Designing a nanobody against an archaeal TATA-box-binding protein

The target was an archaeal TATA-box-binding protein, or possibly one domain of it, a protein that recognizes promoter DNA at the start of transcription. The site was a largely hydrophobic face of beta strands, bordered by loops bearing polar, acidic and nonpolar side chains.

Target sequence: MKRINFRIENIVASANLGMELDLYTLGKKLANVEYEPEQFPGAILKLRNPRASLLLFKNGKIICTGCRTEKEVRKAINQAVAILRKAQKK

Starting nanobody: QVQLVESGGGLVQAGGSLTLSCVASGRLSSSYIVGWFRQAPGKEREFVAAIYLMVGVTNYADSVKGRFTISRDDAKNTVYLQMNSLKPEETAVYYCAAAPVVYAPFREEHVAYWGQGTQVTVSS

Predicted starting complex, target first:
């Protein structure tokens, strides 16, 4: 066997969005954001295309999980930024 | 595999301070949440504090906010719990725990690795 094939099943990535997030407001405005602060300091944003779960923190740091390629990670983070910026505008 | 070893427990007077340490036998991946639970005699184990290693974010039970601080030293592969202004009701066995961040939030049922526990006794 000249080469061992493999498949990436999950990518866990972090990013800094460079903006503070109002998790309470995001959880109230967005149906796909869950915010339960008792034992989790962030909110969870669920995306469908690509399918991903993003952990959102007040300081603007995020953790993206569930993607299987770097392209999907970039797409998920870009979608999240767009959604969050829109939701936090007046 | 990760093996967690707690230390720093002991007897302390009410109002005193104590620092717990949790050393991991392997390299703690940044994809883990590391934290502490405690169990007082006759009580269920309860969440105390956690640190999300990938982002450095911390979380505390309401009963310890402002008095307890969780921190890490990546060079020593160690997570610390600084406990200040200790109360007698905080007498318990304290357990270090680690869970994969993909299972967030940090809950007992998601813990992959438990320490053996260290006794903290707070006297009146």
């Amino acid at each position: 066997m000249k080469r061992i094939n493999f498949r990436i099943e999950n990518i866990v990535a972090s990013a800094n969005l460079g903006m503070e997030l109002d998790l309470y407001t995001l959880g109230k405005k967005l149906a796909n954001v869950e915010y339960e602060p008792e034992q989790f300091p962030g909110a969870i944003l669920k995306l469908r295309n690509p399918r991903a779960s993003l952990l959102l923190f007040k300081n603007g740091k995020i953790i993206c999980t569930g993607c299987r390629t770097e392209k999907e990670v970039r797409k998920a983070i870009n979608q999240a930024v767009a959604i969050l910026r829109k939701a936090q505008k007046k | 595999q990760v093996q967690l070893v707690e230390s720093g427990g002991g007897l302390v007077q009410a109002g005193g301070s104590l620092t717990l340490s949790c050393v991991a036998s392997g390299r703690l991946s940044s994809s883990y949440i590391v934290g502490w639970f405690r169990q007082a005699p006759g009580k269920e184990r309860e969440f105390v504090a956690a640190i999300y290693l990938m982002v450095g974010v911390t979380n505390y039970a309401d009963s310890v906010k402002g008095r307890f601080t969780i921190s890490r030293d990546d060079a020593k592969n160690t997570v610390y719990l600084q406990m200040n202004s200790l109360k007698p009701e905080e007498t318990a066995v304290y357990y270090c725990a680690a869970a994969p961040v993909v299972y967030a939030p940090f809950r007992e049922e998601h813990v992959a690795y438990w320490g053996q526990g260290t006794q903290v006794t707070v006297s009146s």

Numbering runs sequentially along each chain and follows no antibody scheme. All structures and rankings here were predicted, and none was measured.

In the starting model, the binder's CDR2 covered much of the site. Its Y52 lay against target F40, P41 and F57, and its V57 against the latter two. Binder M54 met target V12, S14 and I63, while binder V55 met target F57, K61 and I63, with a backbone hydrogen bond to K61. Binder N59 touched target P41 and hydrogen-bonded to the backbone of target Q39, a residue also touched by framework F47. From CDR3, V101, V102, A104 and P105 rested on target I63, T65, L55 and F40, respectively. This design was the first running best, and each mutant was made from the running best and compared with it.

The first mutant, T58N in CDR2 with F106L and R107P in CDR3, ranked far lower. The original residues had only grazed the target, and their replacements made no lasting contact. However, binder V57 lost target P41, and binder N59 lost its hydrogen bond to target Q39. Peripheral residues may therefore have helped to position the ones that did touch.

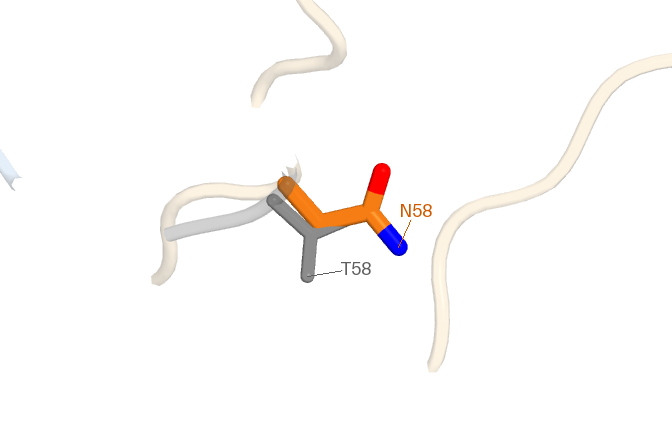
T58N is shown with no target residue near enough to draw; close-ups use gray for the old side chain, orange for the new and blue for the target. These views use one predicted model apiece and draw its polar contacts as dashes; the text follows the consensus of the predictions, so the two can differ.

V101F with P105I, both in CDR3, was strongly disfavored by the calculation. The valine had touched target I63 and the proline target F40, but the mutant could not be placed reliably on the target. The larger ring may have crowded the strands, or removing proline may have loosened the loop.

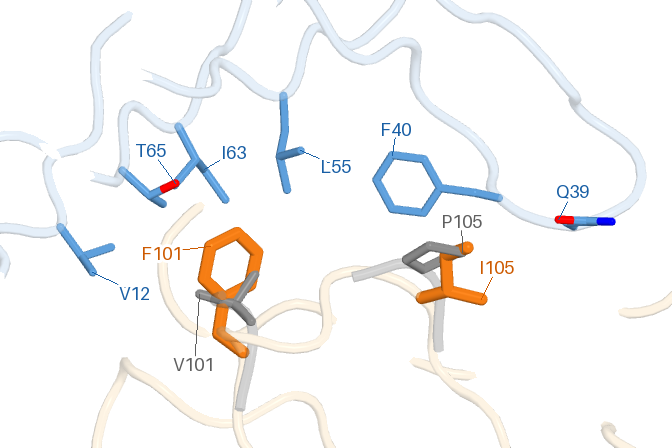
V101F and P105I are shown among target V12, Q39, F40, L55, I63 and T65.

Next came Y52T, V57L and F106R, which together ranked far below the running best. Binder Y52 and V57 had jointly covered target P41 and F57, and no dependable complex emerged after the change. Threonine has much less surface than tyrosine, a possible cause that could not be separated from the other two mutations.

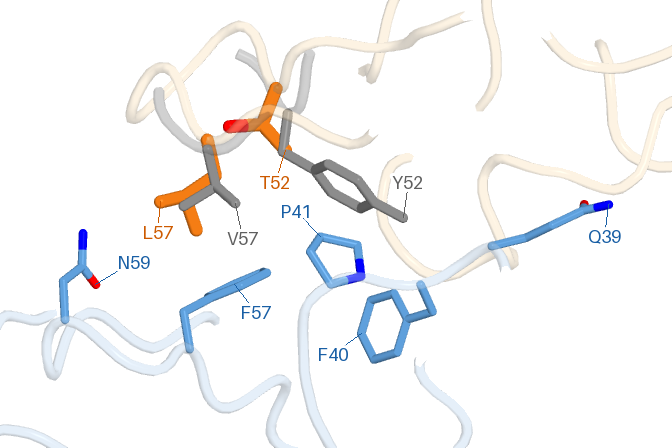
Y52T and V57L are laid onto the earlier pose, near target Q39, F40, P41 and F57.

The calculation also heavily disfavored Y52F, V57A and V102A. Each removed only a little: a hydroxyl near target F40, two methyl groups near target P41 and F57, and two more near target T65. The resulting position was too uncertain to read contacts from, but several small losses may have added up.

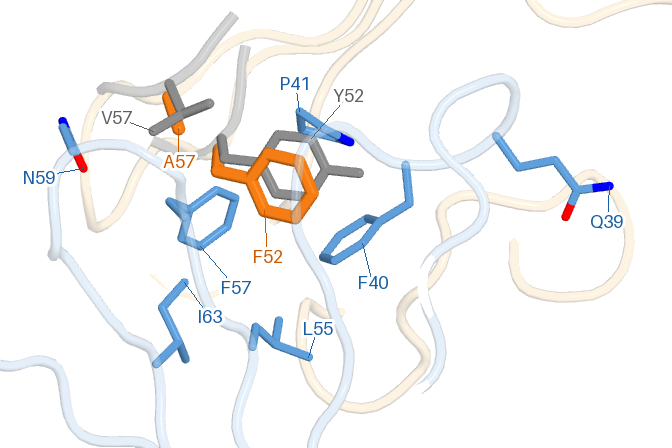
Y52F and V57A appear with nearby target residues, including F40, P41, L55 and F57.

Y52V with M54L, both in CDR2, ranked lower. Valine kept target F57 but no longer reached F40 or P41, and leucine kept target S14 and I63 but lost V12. Binder N59 also lost its hydrogen bond. New contacts from binder A104 to target F40 and binder P105 to target Q39 apparently did not make up for the shorter reach of CDR2.

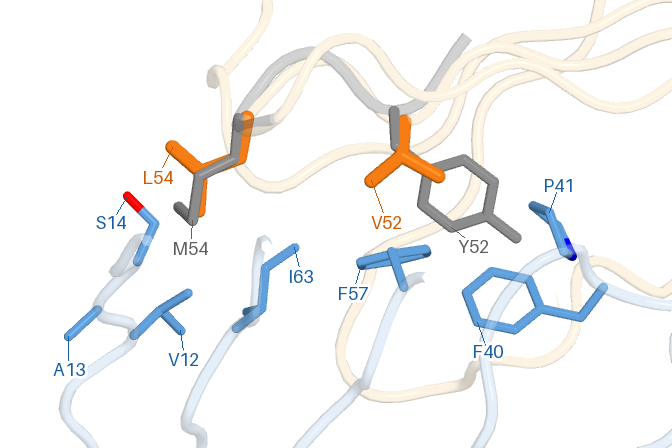
M54L and Y52V are shown against target V12, S14, F40, P41, F57 and I63.

Pairing Y52L with N59S sent the ranking far down. These mutations removed the ring lying on target F40, P41 and F57 and shortened the side chain that had reached the backbone of target Q39. No trustworthy placement was found, so a poorer fit to that target loop was only a plausible explanation.

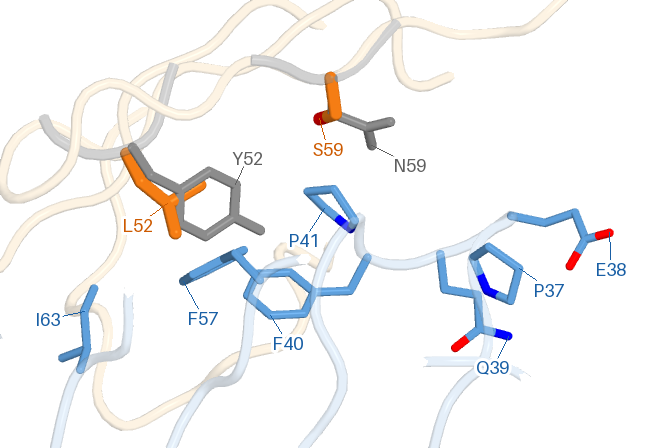
Binder Y52L and N59S sit beside the target loop from P37 to P41, with target F57 and I63.

The mutant carrying Y52F, V55I and R107G ranked much lower. Phenylalanine retained the tyrosine's partners, and isoleucine kept the backbone hydrogen bond to target K61 while ceasing to pack against that residue. Glycine made no stable contact. Binder A104 gained target F40, but binder V57 lost target P41 and binder N59 lost its hydrogen bond. Even conservative mutations, combined with a flexible glycine, may have disturbed how CDR2 sat.

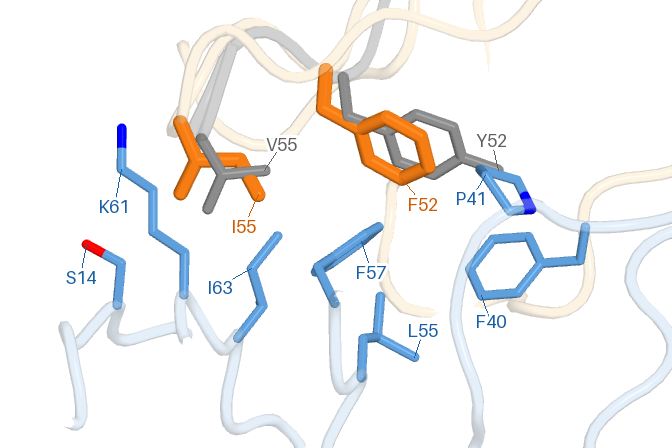
V55I and Y52F are shown with target S14, F40, P41, F57, K61 and I63.

M54L with F106Y was disfavored by the calculation. Leucine again lost target V12, and position 106 gave up its faint contact with target Q39. The repeated loss suggested that long, unbranched methionine spanned these strands better than leucine, although M54L was never tried alone.

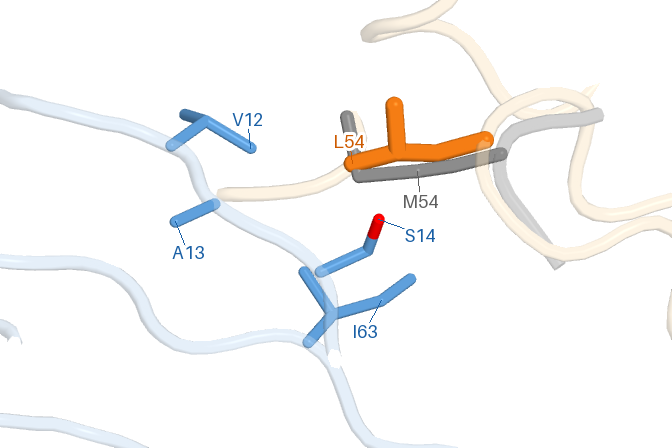
M54L faces target V12, A13, S14 and I63.

A far lower rank followed Y52S and F106L. The model gave no reliable arrangement of the two proteins. Small, polar serine would be expected to leave target F40, P41 and F57 less covered, while binder F106, which had only brushed target Q39, might have mattered for the shape of CDR3.

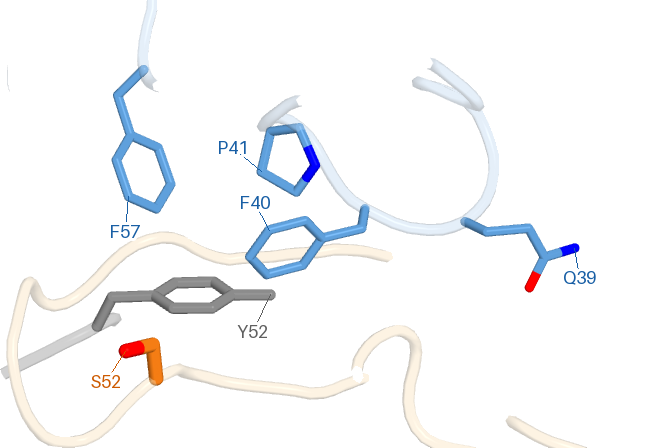
Y52S is shown beside target Q39, F40, P41 and F57.

Y52N, F106I and R107T likewise ranked far lower, with no convincing docked structure. Asparagine put a polar amide where an aromatic ring had met nonpolar target side chains, a likely mismatch. The two CDR3 mutations, at the fringe near target E36 and Q39, could also have contributed.

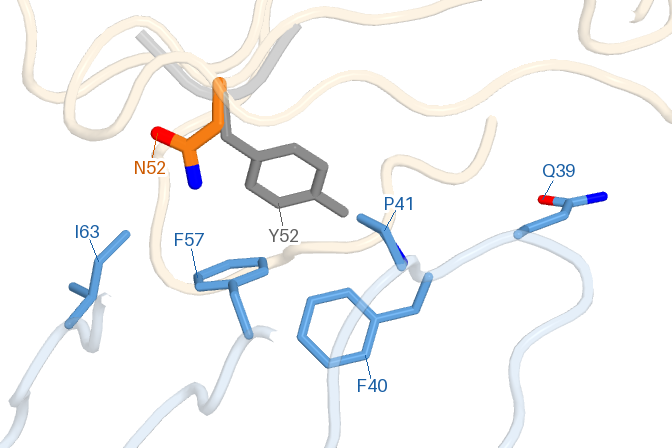
Y52N is laid onto the earlier pose, with target Q39, F40, P41, F57 and I63.

V57P with A104D was strongly disfavored, and its contacts could not be assigned. Either mutation offered a possible reason. Proline restricted the CDR2 backbone next to target P41 and F57, and aspartate brought a charge to a position that had faced hydrophobic target L55. Burying a charge without a partner is generally costly.

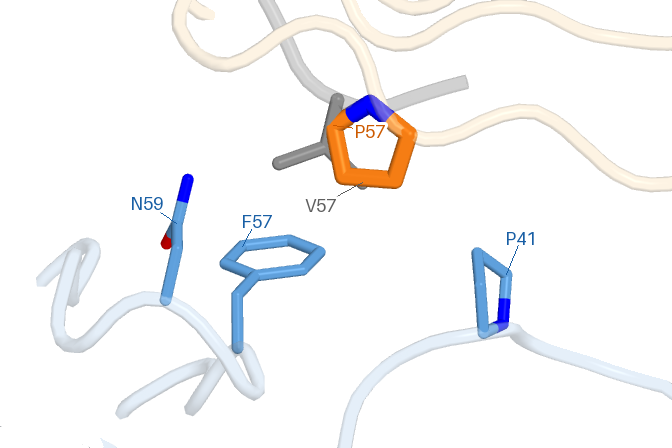
Binder V57P appears near target P41, F57 and N59.

The CDR3 mutations A104V, P105K and R107N ranked higher, and this mutant became the running best. Where alanine had touched only target L55, valine also met F40 and I44. Lysine exchanged proline's contact with target F40 for packing and a hydrogen bond with target Q39, while N107 made no persistent contact. Fuller hydrophobic coverage and a polar partner for the target loop may both have helped. Binder N59 lost its hydrogen bond here too, so that bond was not required for a higher rank.

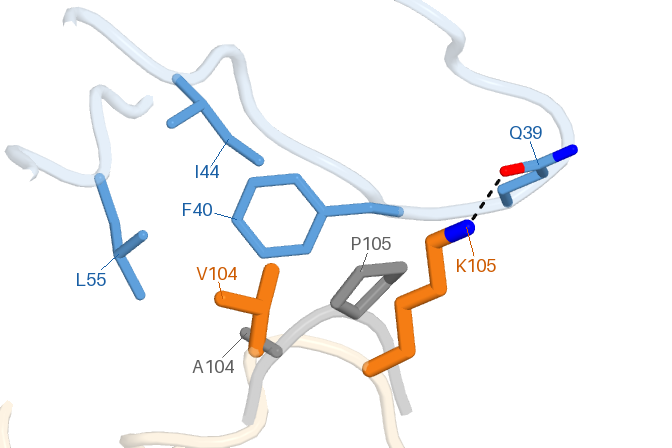
A104V and P105K are shown with target Q39, F40, I44 and L55.

From that design, V104A with K105R was favored by the calculation and was carried forward, with N107 retained. Arginine traded lysine's contacts with target Q39 for a salt bridge to target E36, and binder V101 regained a contact with target I63. The restored alanine still touched target F40, I44 and L55, so that wider coverage did not depend on valine. The charge pair was a likely source of the gain, though the two mutations were not separated.

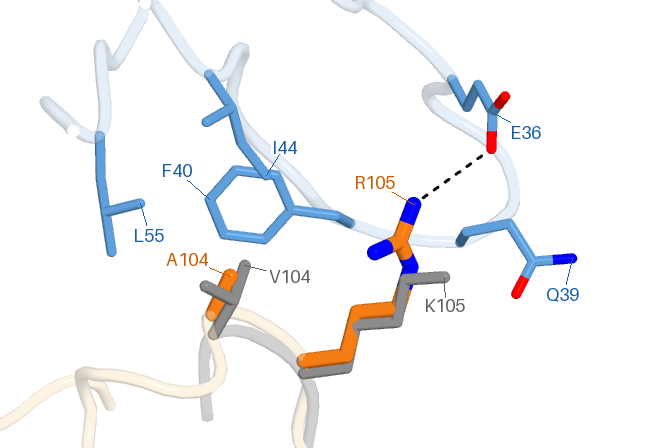
V104A and K105R are shown with target E36, Q39, F40, I44 and L55.

M54Y, V55Q and V102R ranked below the new running best. Methionine had covered target V12, A13, S14 and I63, whereas tyrosine lay on S14, A15 and K61 and hydrogen-bonded to the backbone of N16. Glutamine lost target I63, and its backbone hydrogen bond moved from target K61 to target N59. Arginine kept target T65 and added V12. The new contacts seemed a poor exchange for nonpolar packing around I63.

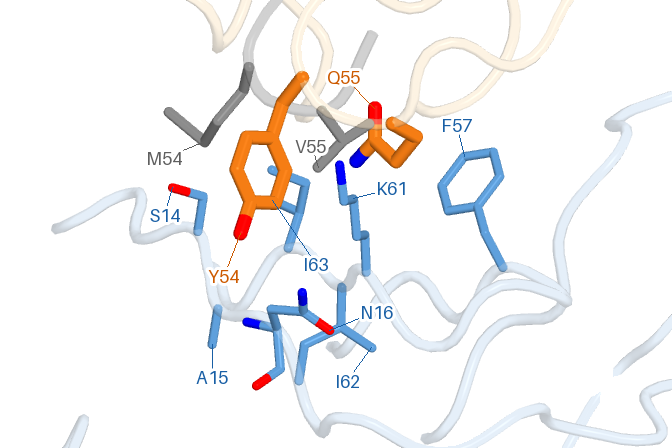
M54Y and V55Q lie near target S14, A15, N16, F57, K61 and I63.

The calculation strongly disfavored V55F, A104R and R105I, and could not settle on a position for the mutant. Isoleucine could not preserve the salt bridge to target E36, and arginine at 104 brought bulk and charge toward target F40, I44 and L55. Phenylalanine may also have been too large for valine's place between target F57, K61 and I63.

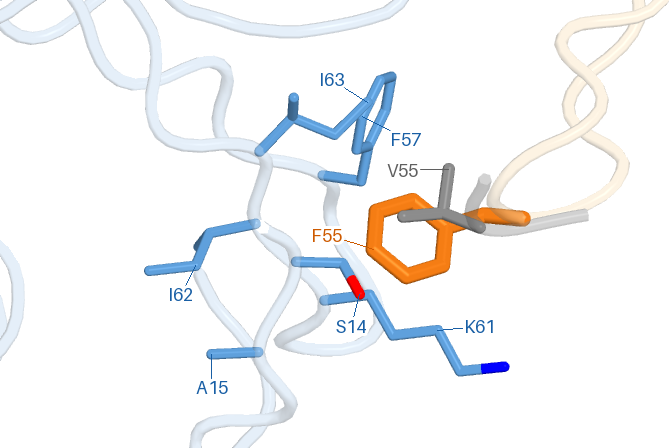
V55F is shown among target S14, A15, F57, K61, I62 and I63.

With A104I and R105S, the design ranked lower. Isoleucine touched the same target residues as alanine, and serine replaced the salt bridge with a hydrogen bond to the backbone of target Q39. Binder V57, V101 and V102 lost target P41, I63 and T65, respectively. The missing charge pair could have been responsible, or the bulkier side chain could have propped the binder away from the strands.

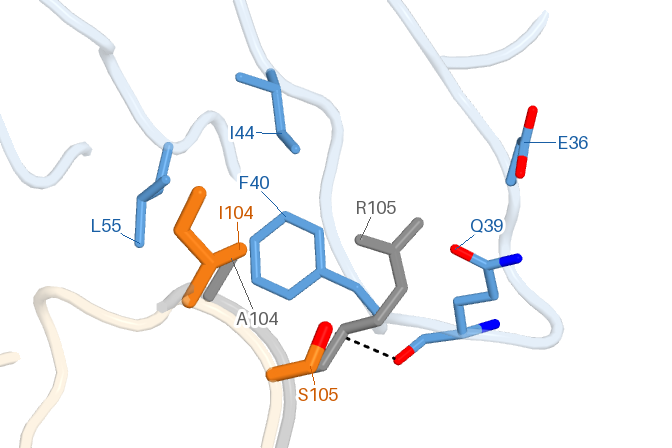
A104I and R105S appear with target E36, Q39, F40, I44 and L55.

N59L, A104T and R105E ranked far lower. Leucine kept target P41, but threonine held only target L55, and glutamate rested on target F40 with no salt bridge. Binder Y52 and V57 both lost target P41, and binder V102 lost target T65. Reversing the charge near target E36 probably contributed, as might placing a hydroxyl on the hydrophobic patch.

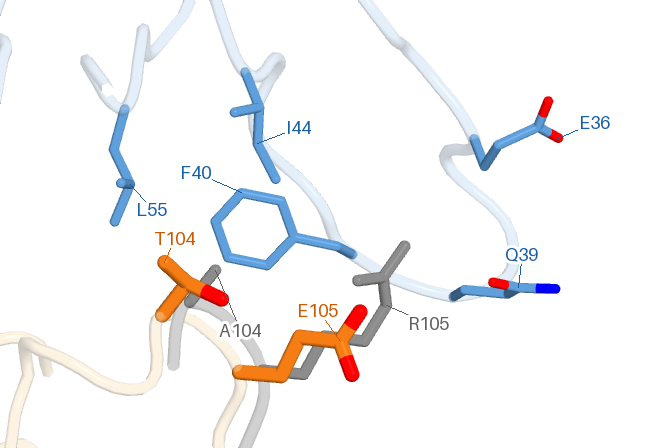
R105E and A104T are drawn beside target E36, Q39, F40, I44 and L55.

V57I with Y103H ranked about level with the running best, which was kept. Isoleucine touched target P41 and F57 just as valine had, and neither residue at CDR3 position 103 made sustained contact. There seemed to be room for an extra carbon at binder position 57, with no evident benefit.

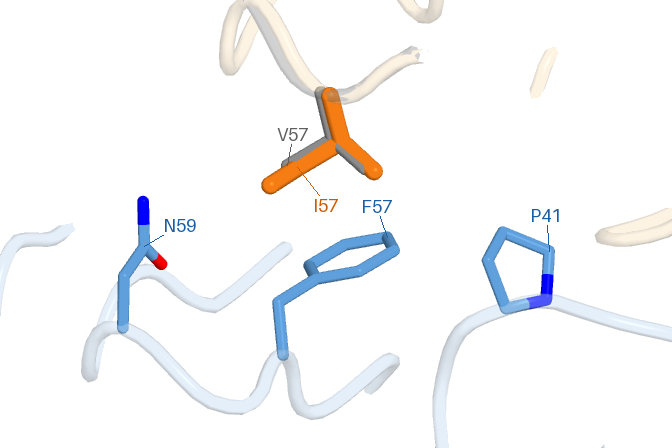
Binder V57I is shown next to target P41, F57 and N59.

V55S, V57T and A104Y were heavily disfavored by the calculation. Serine kept only target F57 and lost the backbone hydrogen bond to target K61, and threonine kept only target P41. Tyrosine retained alanine's partners, but the whole binder shifted. Its Y52 left target F57, and its M54 slid from target V12 and S14 to target F57, N59 and K61. More polar CDR2 side chains and a bulky ring at 104 may have combined to displace it.

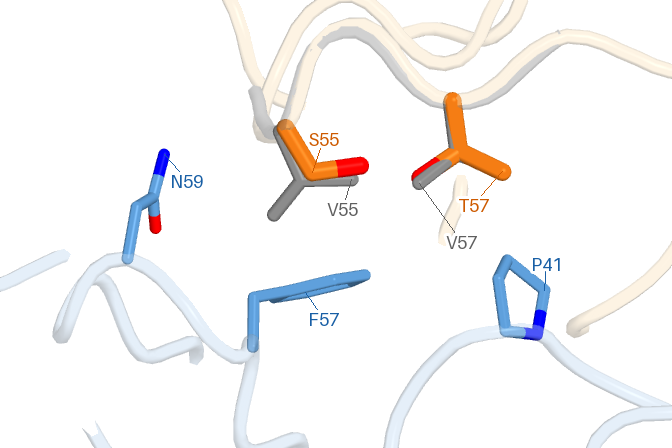
V55S and V57T are shown near target P41, F57 and N59, with the old binder laid onto the new pose.

The best design overall was the one produced by V104A and K105R. It ranked higher than the start and differed from it only by P105R and R107N. Its predicted interface, which also included CDR1 residue S31 against target V12, was of moderate confidence.

Final nanobody: QVQLVESGGGLVQAGGSLTLSCVASGRLSSSYIVGWFRQAPGKEREFVAAIYLMVGVTNYADSVKGRFTISRDDAKNTVYLQMNSLKPEETAVYYCAAAPVVYARFNEEHVAYWGQGTQVTVSS

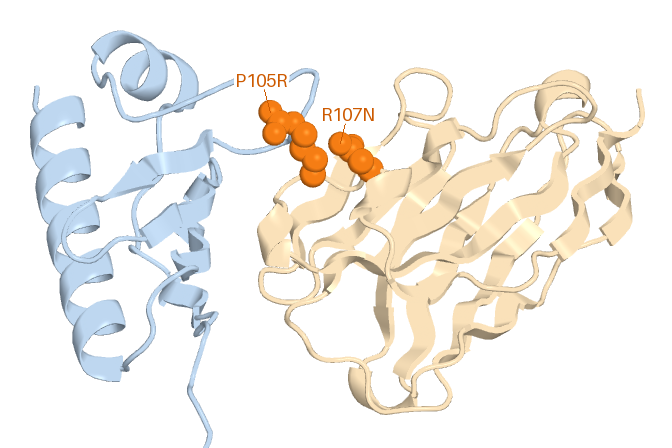
The final complex is shown with the target in pale blue, the binder in pale orange and side chains that differ from the start as orange spheres.

Taken together, the predictions favored a binder that covered the hydrophobic face closely and offered a positive charge at its edge. In CDR2, this meant tyrosine at 52 over target F40, P41 and F57, methionine at 54 spanning target V12 to I63, valine at 55 with its backbone bonded to target K61, and valine or isoleucine at 57. In CDR3, it meant valines at 101 and 102 over target I63 and T65, a small nonpolar residue at 104 against target F40, I44 and L55, and a basic residue at 105, preferably arginine paired with target E36.

The predictions disfavored mutants that replaced binder Y52, M54 or F106, made position 55 polar or larger, put a bulky, polar or charged residue at 104, or removed the positive charge from 105. Because every mutant combined mutations, these preferences were inferences about predicted binding, and none was isolated to a single position.